The target is a SnoaL-like polyketide cyclase from unclassified Cyanobacteriota.

Target sequence: MTYRSTEQVFRDHLALAQAGDVETDLARNFAPDCVPLTRFGTFMGHAGVRDVAQLVAEQLGPATYDYKTVGWSGELAFLEWTAATDRATIPDGADSFLIQAGQIRAMTIHDSVYPPSTASPQE

Its site combines a helical stretch (Asp51, Gln54, Leu55, Ala57, Glu58, Gln59) with loop residues including Phe40, Thr42, Phe43 and Arg87. The binder is a nanobody, numbered sequentially along its chain.

Starting binder: QVQLQESGGGLVQPGGSLRLSCAASGSISSDMVRGWYRQAPGKQRELVAAIFSSGKTIYADSVKGRFTISRDNAKNTVYLQMNSLKPEDTAVYYCTAFDRRTRESYWGQGTQVTVSS

In silico complex, binder last:
Amino acid sequence: MTYRSTEQVFRDHLALAQAGDVETDLARNFAPDCVPLTRFGTFMGHAGVRDVAQLVAEQLGPATYDYKTVGWSGELAFLEWTAATDRATIPDGADSFLIQAGQIRAMTIHDSVYPPSTASPQE
Amino acid sequence: QVQLQESGGGLVQPGGSLRLSCAASGSISSDMVRGWYRQAPGKQRELVAAIFSSGKTIYADSVKGRFTISRDNAKNTVYLQMNSLKPEDTAVYYCTAFDRRTRESYWGQGTQVTVSS
């Protein structure tokens, strides 16, 4: 039995996340019963991942993620990232992933959302 | 195009309650994520609560157990019930709608909540 390695799954996830292609990412890289753990609590399954992705997209708007630290060992993967958009800055993104049998089974997500450097609220 | 109108803000004493409303008009859809953010002067804008199309709700830790988000799809209206208010809840509160298909975000103009003795 041959599964994609942790590295193969993780690299594919990073590419699809950068492209904003949540549905392909889910179909290829996420277990149907995957569990995102976030500062807002626990989400479940592909529906949970979609909800988390929607929340991030709302906070940032269109974004290019800057992947600062990318690493893996055994079943674990780790990502540090940043993003800055006209709607928000996230300077401290950090995710970890449990990857088993070629699929992400769980992940943790940390981020803090700050205002953009020059943006103002709509008056 | 989606227009959002907040109401229900005001001045309240600590321990009091307010209920914010956010009426939406235009091309609003029940599959959009609706939410509330707040921003105090000199502070970061922060997510307070959101309600997903599935009915799942999330809250910032600072408001859990005190604030409740709810949705009335027939009226395209989202509510934020704020109980046990504290001075640190003083902020401008903005309602939001997010369309996952177009990736467009819509924001209201904001309503002031002031918690002061």

All structures and binding outcomes here are computed, not measured. Each trial changes the parent sequence, meaning the best binder so far.

Q: Should Ile58→Val/Ser105→His bind worse than the parent sequence?

A: Yes, it is predicted to bind far worse. In the parent, Ile58 of CDR2 rests against the target's Phe40, Phe43 and Leu55, while Ser105 of CDR3 only grazes the target's Glu58 and Arg87. The variant cannot be placed reliably. Valine may underfill the hydrophobic patch, but either change could be responsible.

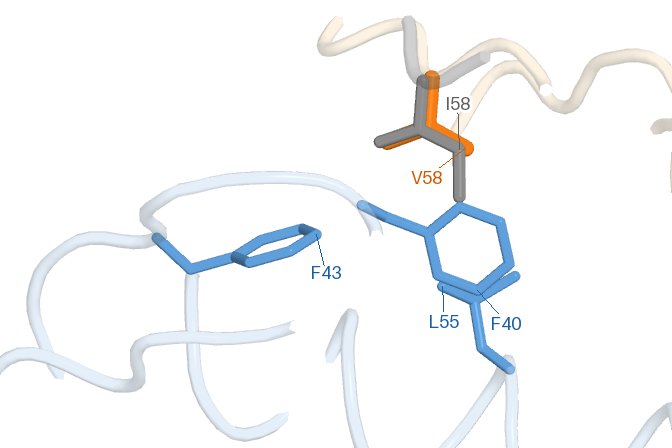
Ile58→Val near target Phe40, Phe43 and Leu55, with the old side chain gray, the new one orange and target residues blue. Throughout, dashed lines are the polar contacts of just the one model drawn; some don't hold up in repeat predictions, and the text doesn't count them.

Q: Would Arg100→Pro outcompete the parent sequence?

A: Yes, by a large predicted margin, and it becomes the parent. Both residues lie against target Gln54 from CDR3. Elsewhere, binder Tyr37 replaces Thr96 as the hydrogen-bond partner of target Glu58, binder Ser54 gains a hydrogen bond to target Asp51, and binder Phe52 trades target Phe43 for Leu55. Proline restricts the backbone and may hold the loop in a favorable shape.

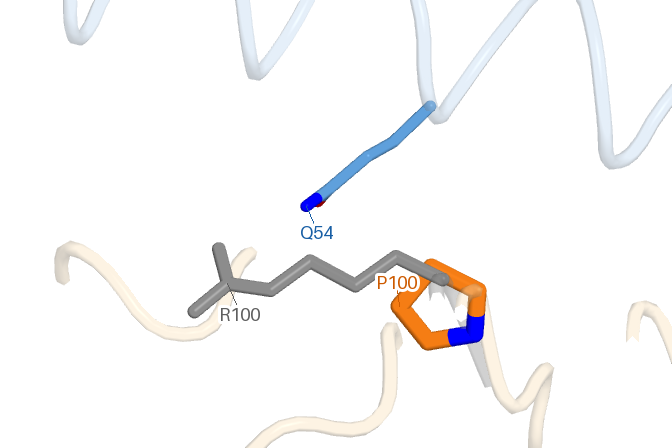
Arg100→Pro beside target Gln54.

Q: How does Phe98→Leu/Ser105→Gly look for binding?

A: Poor; predicted binding deteriorates sharply. In the parent's CDR3, Phe98 covers target Ala57 and Glu58, and Ser105 hydrogen-bonds to target Arg87. No dependable pose emerges for the variant. Leucine offers less surface, and glycine removes a hydroxyl and adds flexibility, so both may contribute.

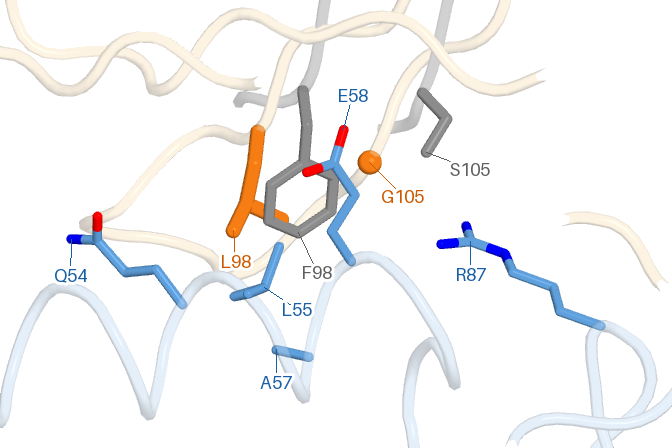
Phe98→Leu/Ser105→Gly with target Gln54, Leu55, Ala57, Glu58 and Arg87.

Q: Should Ser105→Ala bind worse than the parent sequence?

A: Yes, modelled binding is worse. Without the hydroxyl, the hydrogen bond to target Arg87 gives way to a faint touch. The bonds from binder Tyr37 and Ser54 disappear too, suggesting that this serine helps seat the wider interface.

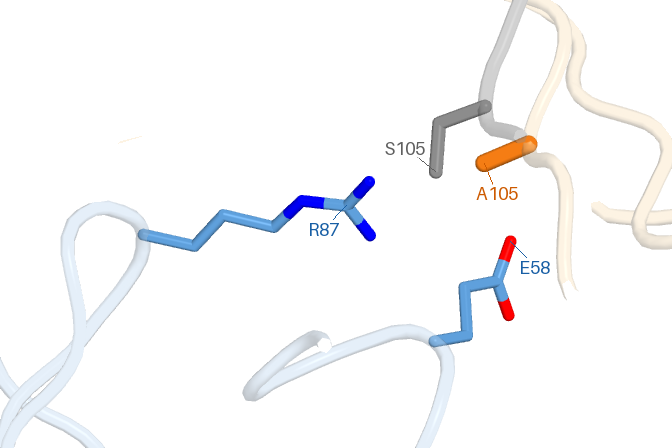
Ser105→Ala near target Glu58 and Arg87.

Q: Would Val33→Leu/Arg101→Tyr outcompete the parent sequence?

A: Yes, it is predicted to, and both changes carry forward. In CDR1, Val33 touches target Gln54, whereas the longer leucine also reaches Leu55 and Glu58. The backbone of binder Asp31 gains a hydrogen bond to Gln54. Neither residue at binder position 101 keeps a lasting contact, so fuller packing by leucine is the likelier cause, though it is not tested alone.

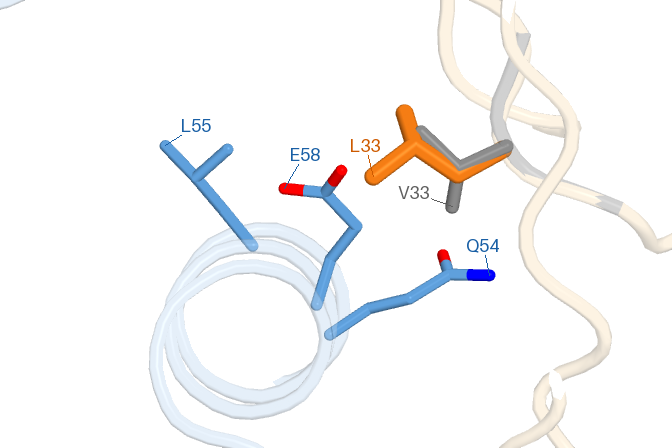
Val33→Leu with target Gln54, Leu55 and Glu58.

Q: How does Ile58→Trp look for binding?

A: Poor, with a large predicted loss. Tryptophan touches target Phe40 and hydrogen-bonds to its backbone, but gives up isoleucine's contacts with Phe43 and Leu55. Binder Leu47 also leaves Phe40, and binder Lys56 loses its bond to the backbone of target Thr42. The ring seems too bulky for this patch.

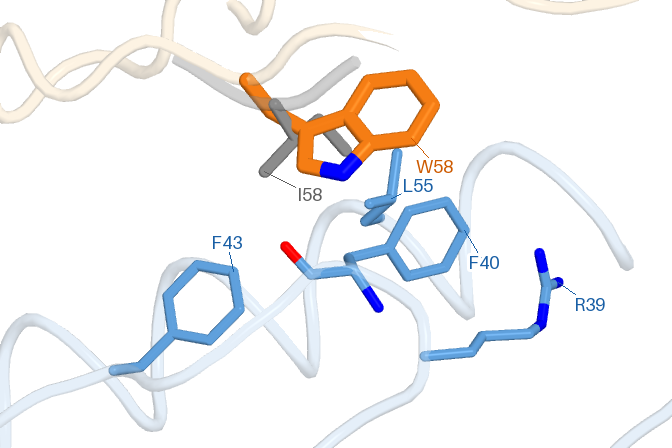
Ile58→Trp with target Arg39, Phe40, Phe43 and Leu55.

Q: Should Asp31→Gly/Phe52→Ile bind worse than the parent sequence?

A: Yes, it is expected to bind worse. Gly31 loses the backbone bond to target Gln54. In CDR2, Ile52 keeps the ring's contacts with target Phe43 and Asp51 but misses Leu55, as binder Leu33 now does. A looser CDR1 or thinner hydrophobic cover could explain the result.

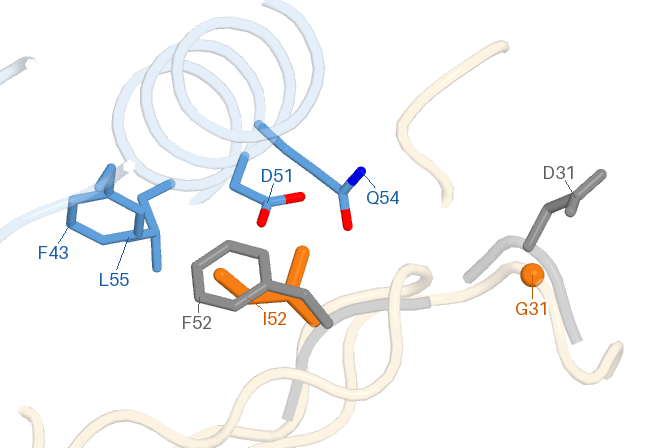
Asp31→Gly/Phe52→Ile with target Phe43, Asp51, Gln54 and Leu55.

Q: Would Leu33→Arg/Pro100→Gln outcompete the parent sequence?

A: No, it is predicted to lose heavily. Arg33 forms a salt bridge with target Glu58, where leucine simply packs, and both new residues hydrogen-bond to target Gln54. However, binder Asp31, Lys56 and Arg103 lose their hydrogen bonds. The new polar contacts may not repay the cost of burying a charge or freeing the loop.

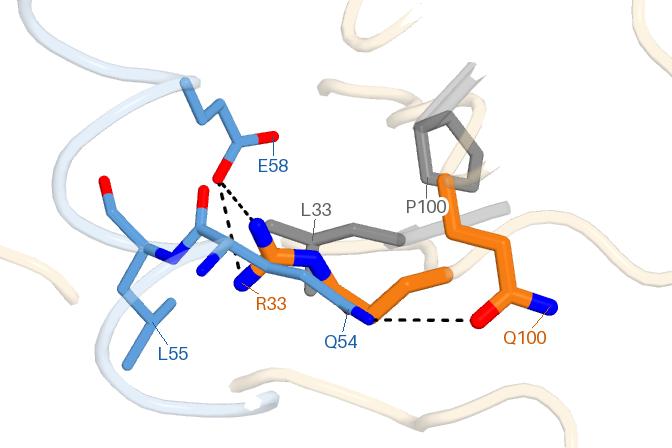
Leu33→Arg/Pro100→Gln with target Gln54, Leu55 and Glu58.

Q: How does Leu33→Asn/Ile58→Thr look for binding?

A: Poor; computed binding falls steeply. Asn33 only brushes target Gln54, and Thr58 exchanges packing against target Phe40, Phe43 and Leu55 for a hydrogen bond to the Phe40 backbone. Small polar groups probably leave this greasy surface poorly covered.

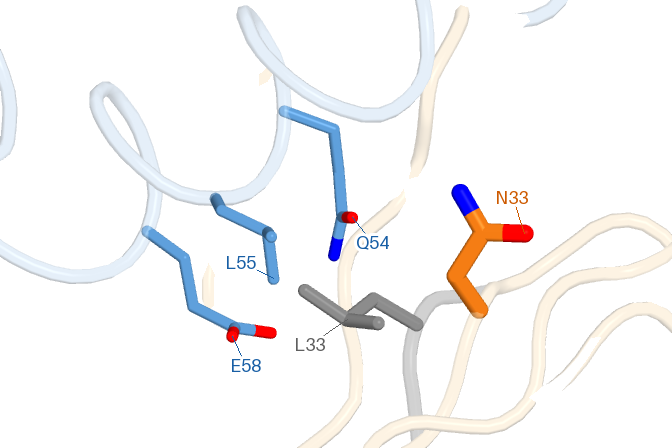
Leu33→Asn with target Gln54, Leu55 and Glu58.

Q: Should Pro100→Asn bind worse than the parent sequence?

A: No, the prediction is about the same, and proline stays. Asparagine also rests on target Gln54, although binder Asp31 loses its backbone bond there. Proline's rigidity therefore seems dispensable, and its earlier benefit may owe something to removing the long, charged arginine.

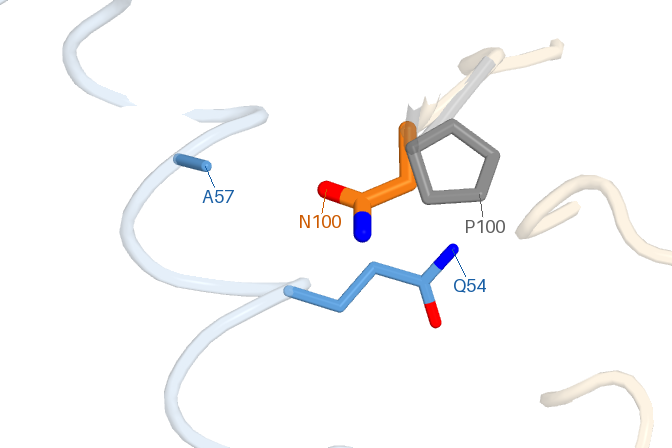
Pro100→Asn beside target Gln54 and Ala57.

Q: Would Leu33→Glu/Phe52→His outcompete the parent sequence?

A: No, it is expected to fall far behind. Both parent residues touch target Leu55, and the variant has no trustworthy pose. Glutamate could be repelled by target Glu58, and histidine is more polar than phenylalanine, but their effects cannot be separated.

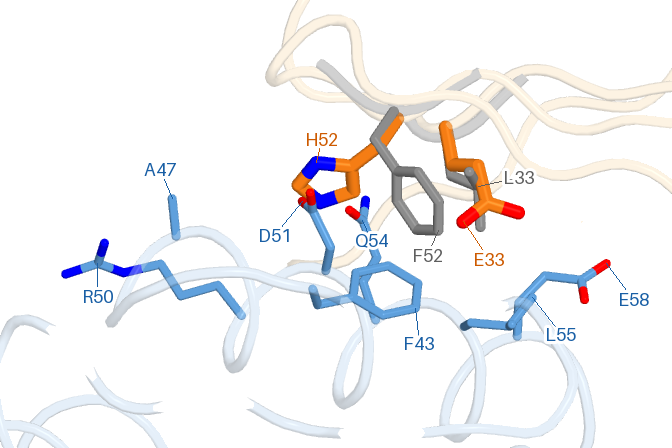
Leu33→Glu/Phe52→His laid onto the parent's pose, near target residues including Phe43, Asp51, Leu55 and Glu58.

Q: How does Asp31→Tyr look for binding?

A: Unremarkable, with predicted binding unchanged, so aspartate stays. Tyrosine merely skims target Gln54 and the backbone hydrogen bond is gone, which suggests that this bond contributes little.

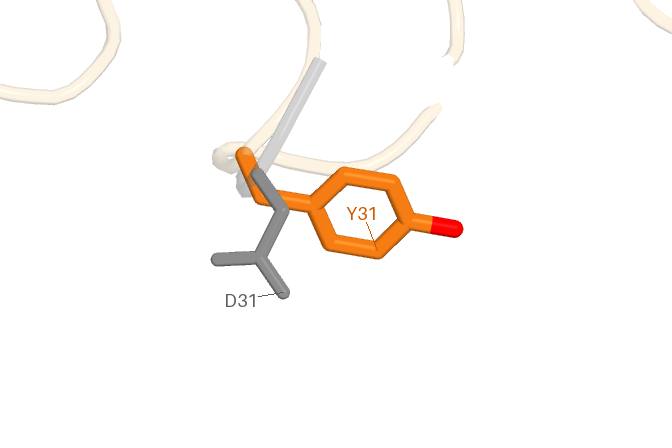
Asp31→Tyr, with no target residue close enough to draw.

Q: Should Phe52→Tyr/Phe98→Lys bind worse than the parent sequence?

A: Yes, far worse in the prediction. The parent's Phe52 meets target Phe43, Asp51 and Leu55, and its Phe98 meets target Gln54, Ala57 and Glu58. The variant's placement is too uncertain to show whether the added hydroxyl, the swap of a ring for a charge, or both are at fault.

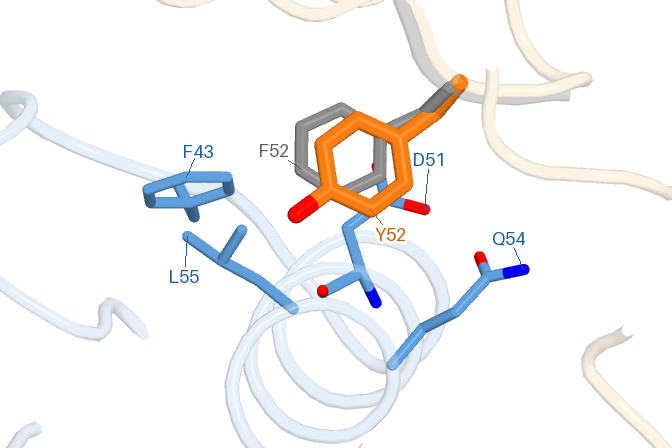
Phe52→Tyr laid onto the parent's pose, with target Phe43, Asp51, Gln54 and Leu55.

Q: Would Phe98→Tyr outcompete the parent sequence?

A: Plausibly not; they are modelled as evenly matched, and phenylalanine stays. Tyrosine covers the same target residues, Gln54, Ala57 and Glu58, although binder Asp31 and Ser54 lose their hydrogen bonds. The aromatic ring appears to be what counts.

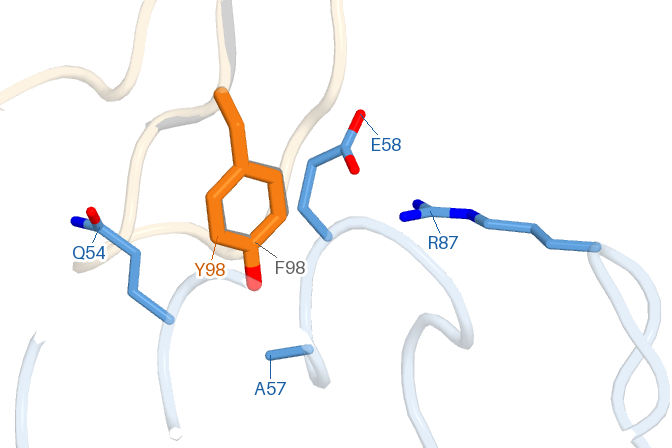
Phe98→Tyr with target Gln54, Ala57, Glu58 and Arg87.

Q: How does Phe52→Lys look for binding?

A: Poor; predicted binding is much weaker. Lysine makes a salt bridge with target Asp51 but abandons Phe43 and Leu55. The nanobody shifts, and its Leu33 loses target Leu55 and Glu58. A charge pair apparently cannot replace the ring's hydrophobic packing.

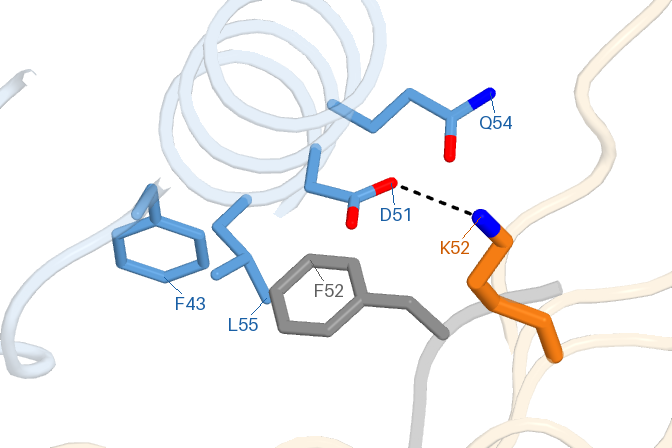
Phe52→Lys with target Phe43, Asp51, Gln54 and Leu55.

Q: Should Ser54→Asn bind worse than the parent sequence?

A: No, it is predicted to bind about as well, and serine stays. Asparagine preserves the hydrogen bond from CDR2 to target Asp51, so either donor seems adequate. Binder Asp31 again loses its backbone bond at no evident cost.

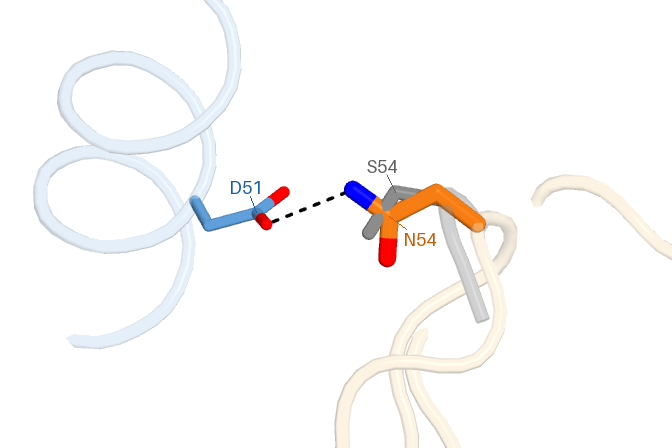
Ser54→Asn beside target Asp51.

Q: Would Phe52→Asn outcompete the parent sequence?

A: No, it is predicted to lose by a wide margin. No reliable pose is found, but a small amide is unlikely to span target Phe43, Asp51 and Leu55 as the ring does.

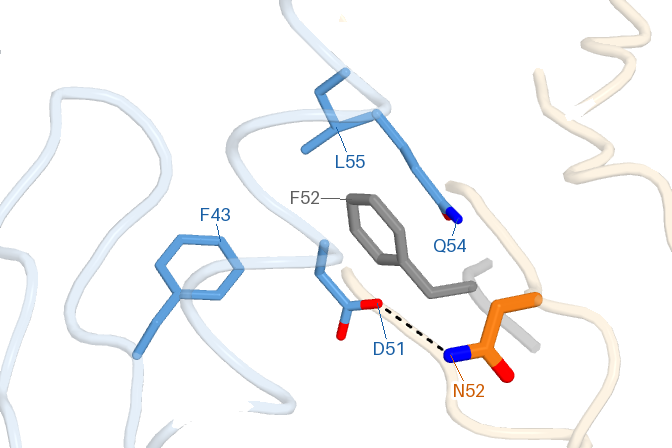
Phe52→Asn with target Phe43, Asp51, Gln54 and Leu55.

The best design overall carries Val33→Leu/Arg100→Pro/Arg101→Tyr. Its interface is modelled with confidence, and it is predicted to bind far better than the starting binder.

Final sequence: QVQLQESGGGLVQPGGSLRLSCAASGSISSDMLRGWYRQAPGKQRELVAAIFSSGKTIYADSVKGRFTISRDNAKNTVYLQMNSLKPEDTAVYYCTAFDPYTRESYWGQGTQVTVSS

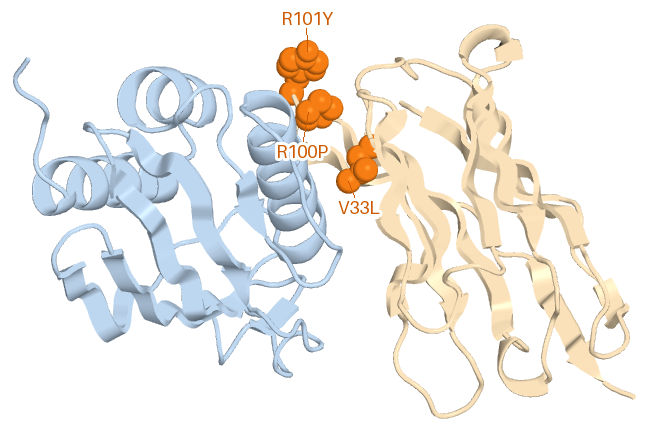
The final complex, with the target pale blue, the binder pale orange and side chains that differ from the start as orange spheres.

The predictions favor well-fitted hydrophobic cover of the target's Phe40, Phe43 and Leu55, supplied by binder Phe52 and Ile58, with Leu33 reaching along the helix. They also favor phenylalanine or tyrosine at binder position 98, over target Ala57 and Glu58, and a compact proline or asparagine at binder position 100, against target Gln54. Around this core, binder Ser105 hydrogen-bonds to target Arg87, and serine or asparagine at binder position 54 serves target Asp51. Binder position 31 accepts tyrosine as readily as aspartate.

The predictions disfavor lysine or asparagine at binder position 52, tryptophan at 58 and loss of the hydroxyl at 105. Polar or charged residues at 33, smaller ones at 58 and nonaromatic ones at 98 also fare poorly, though only paired changes test them. A new hydrogen bond or salt bridge is not expected to help when it costs the hydrophobic packing.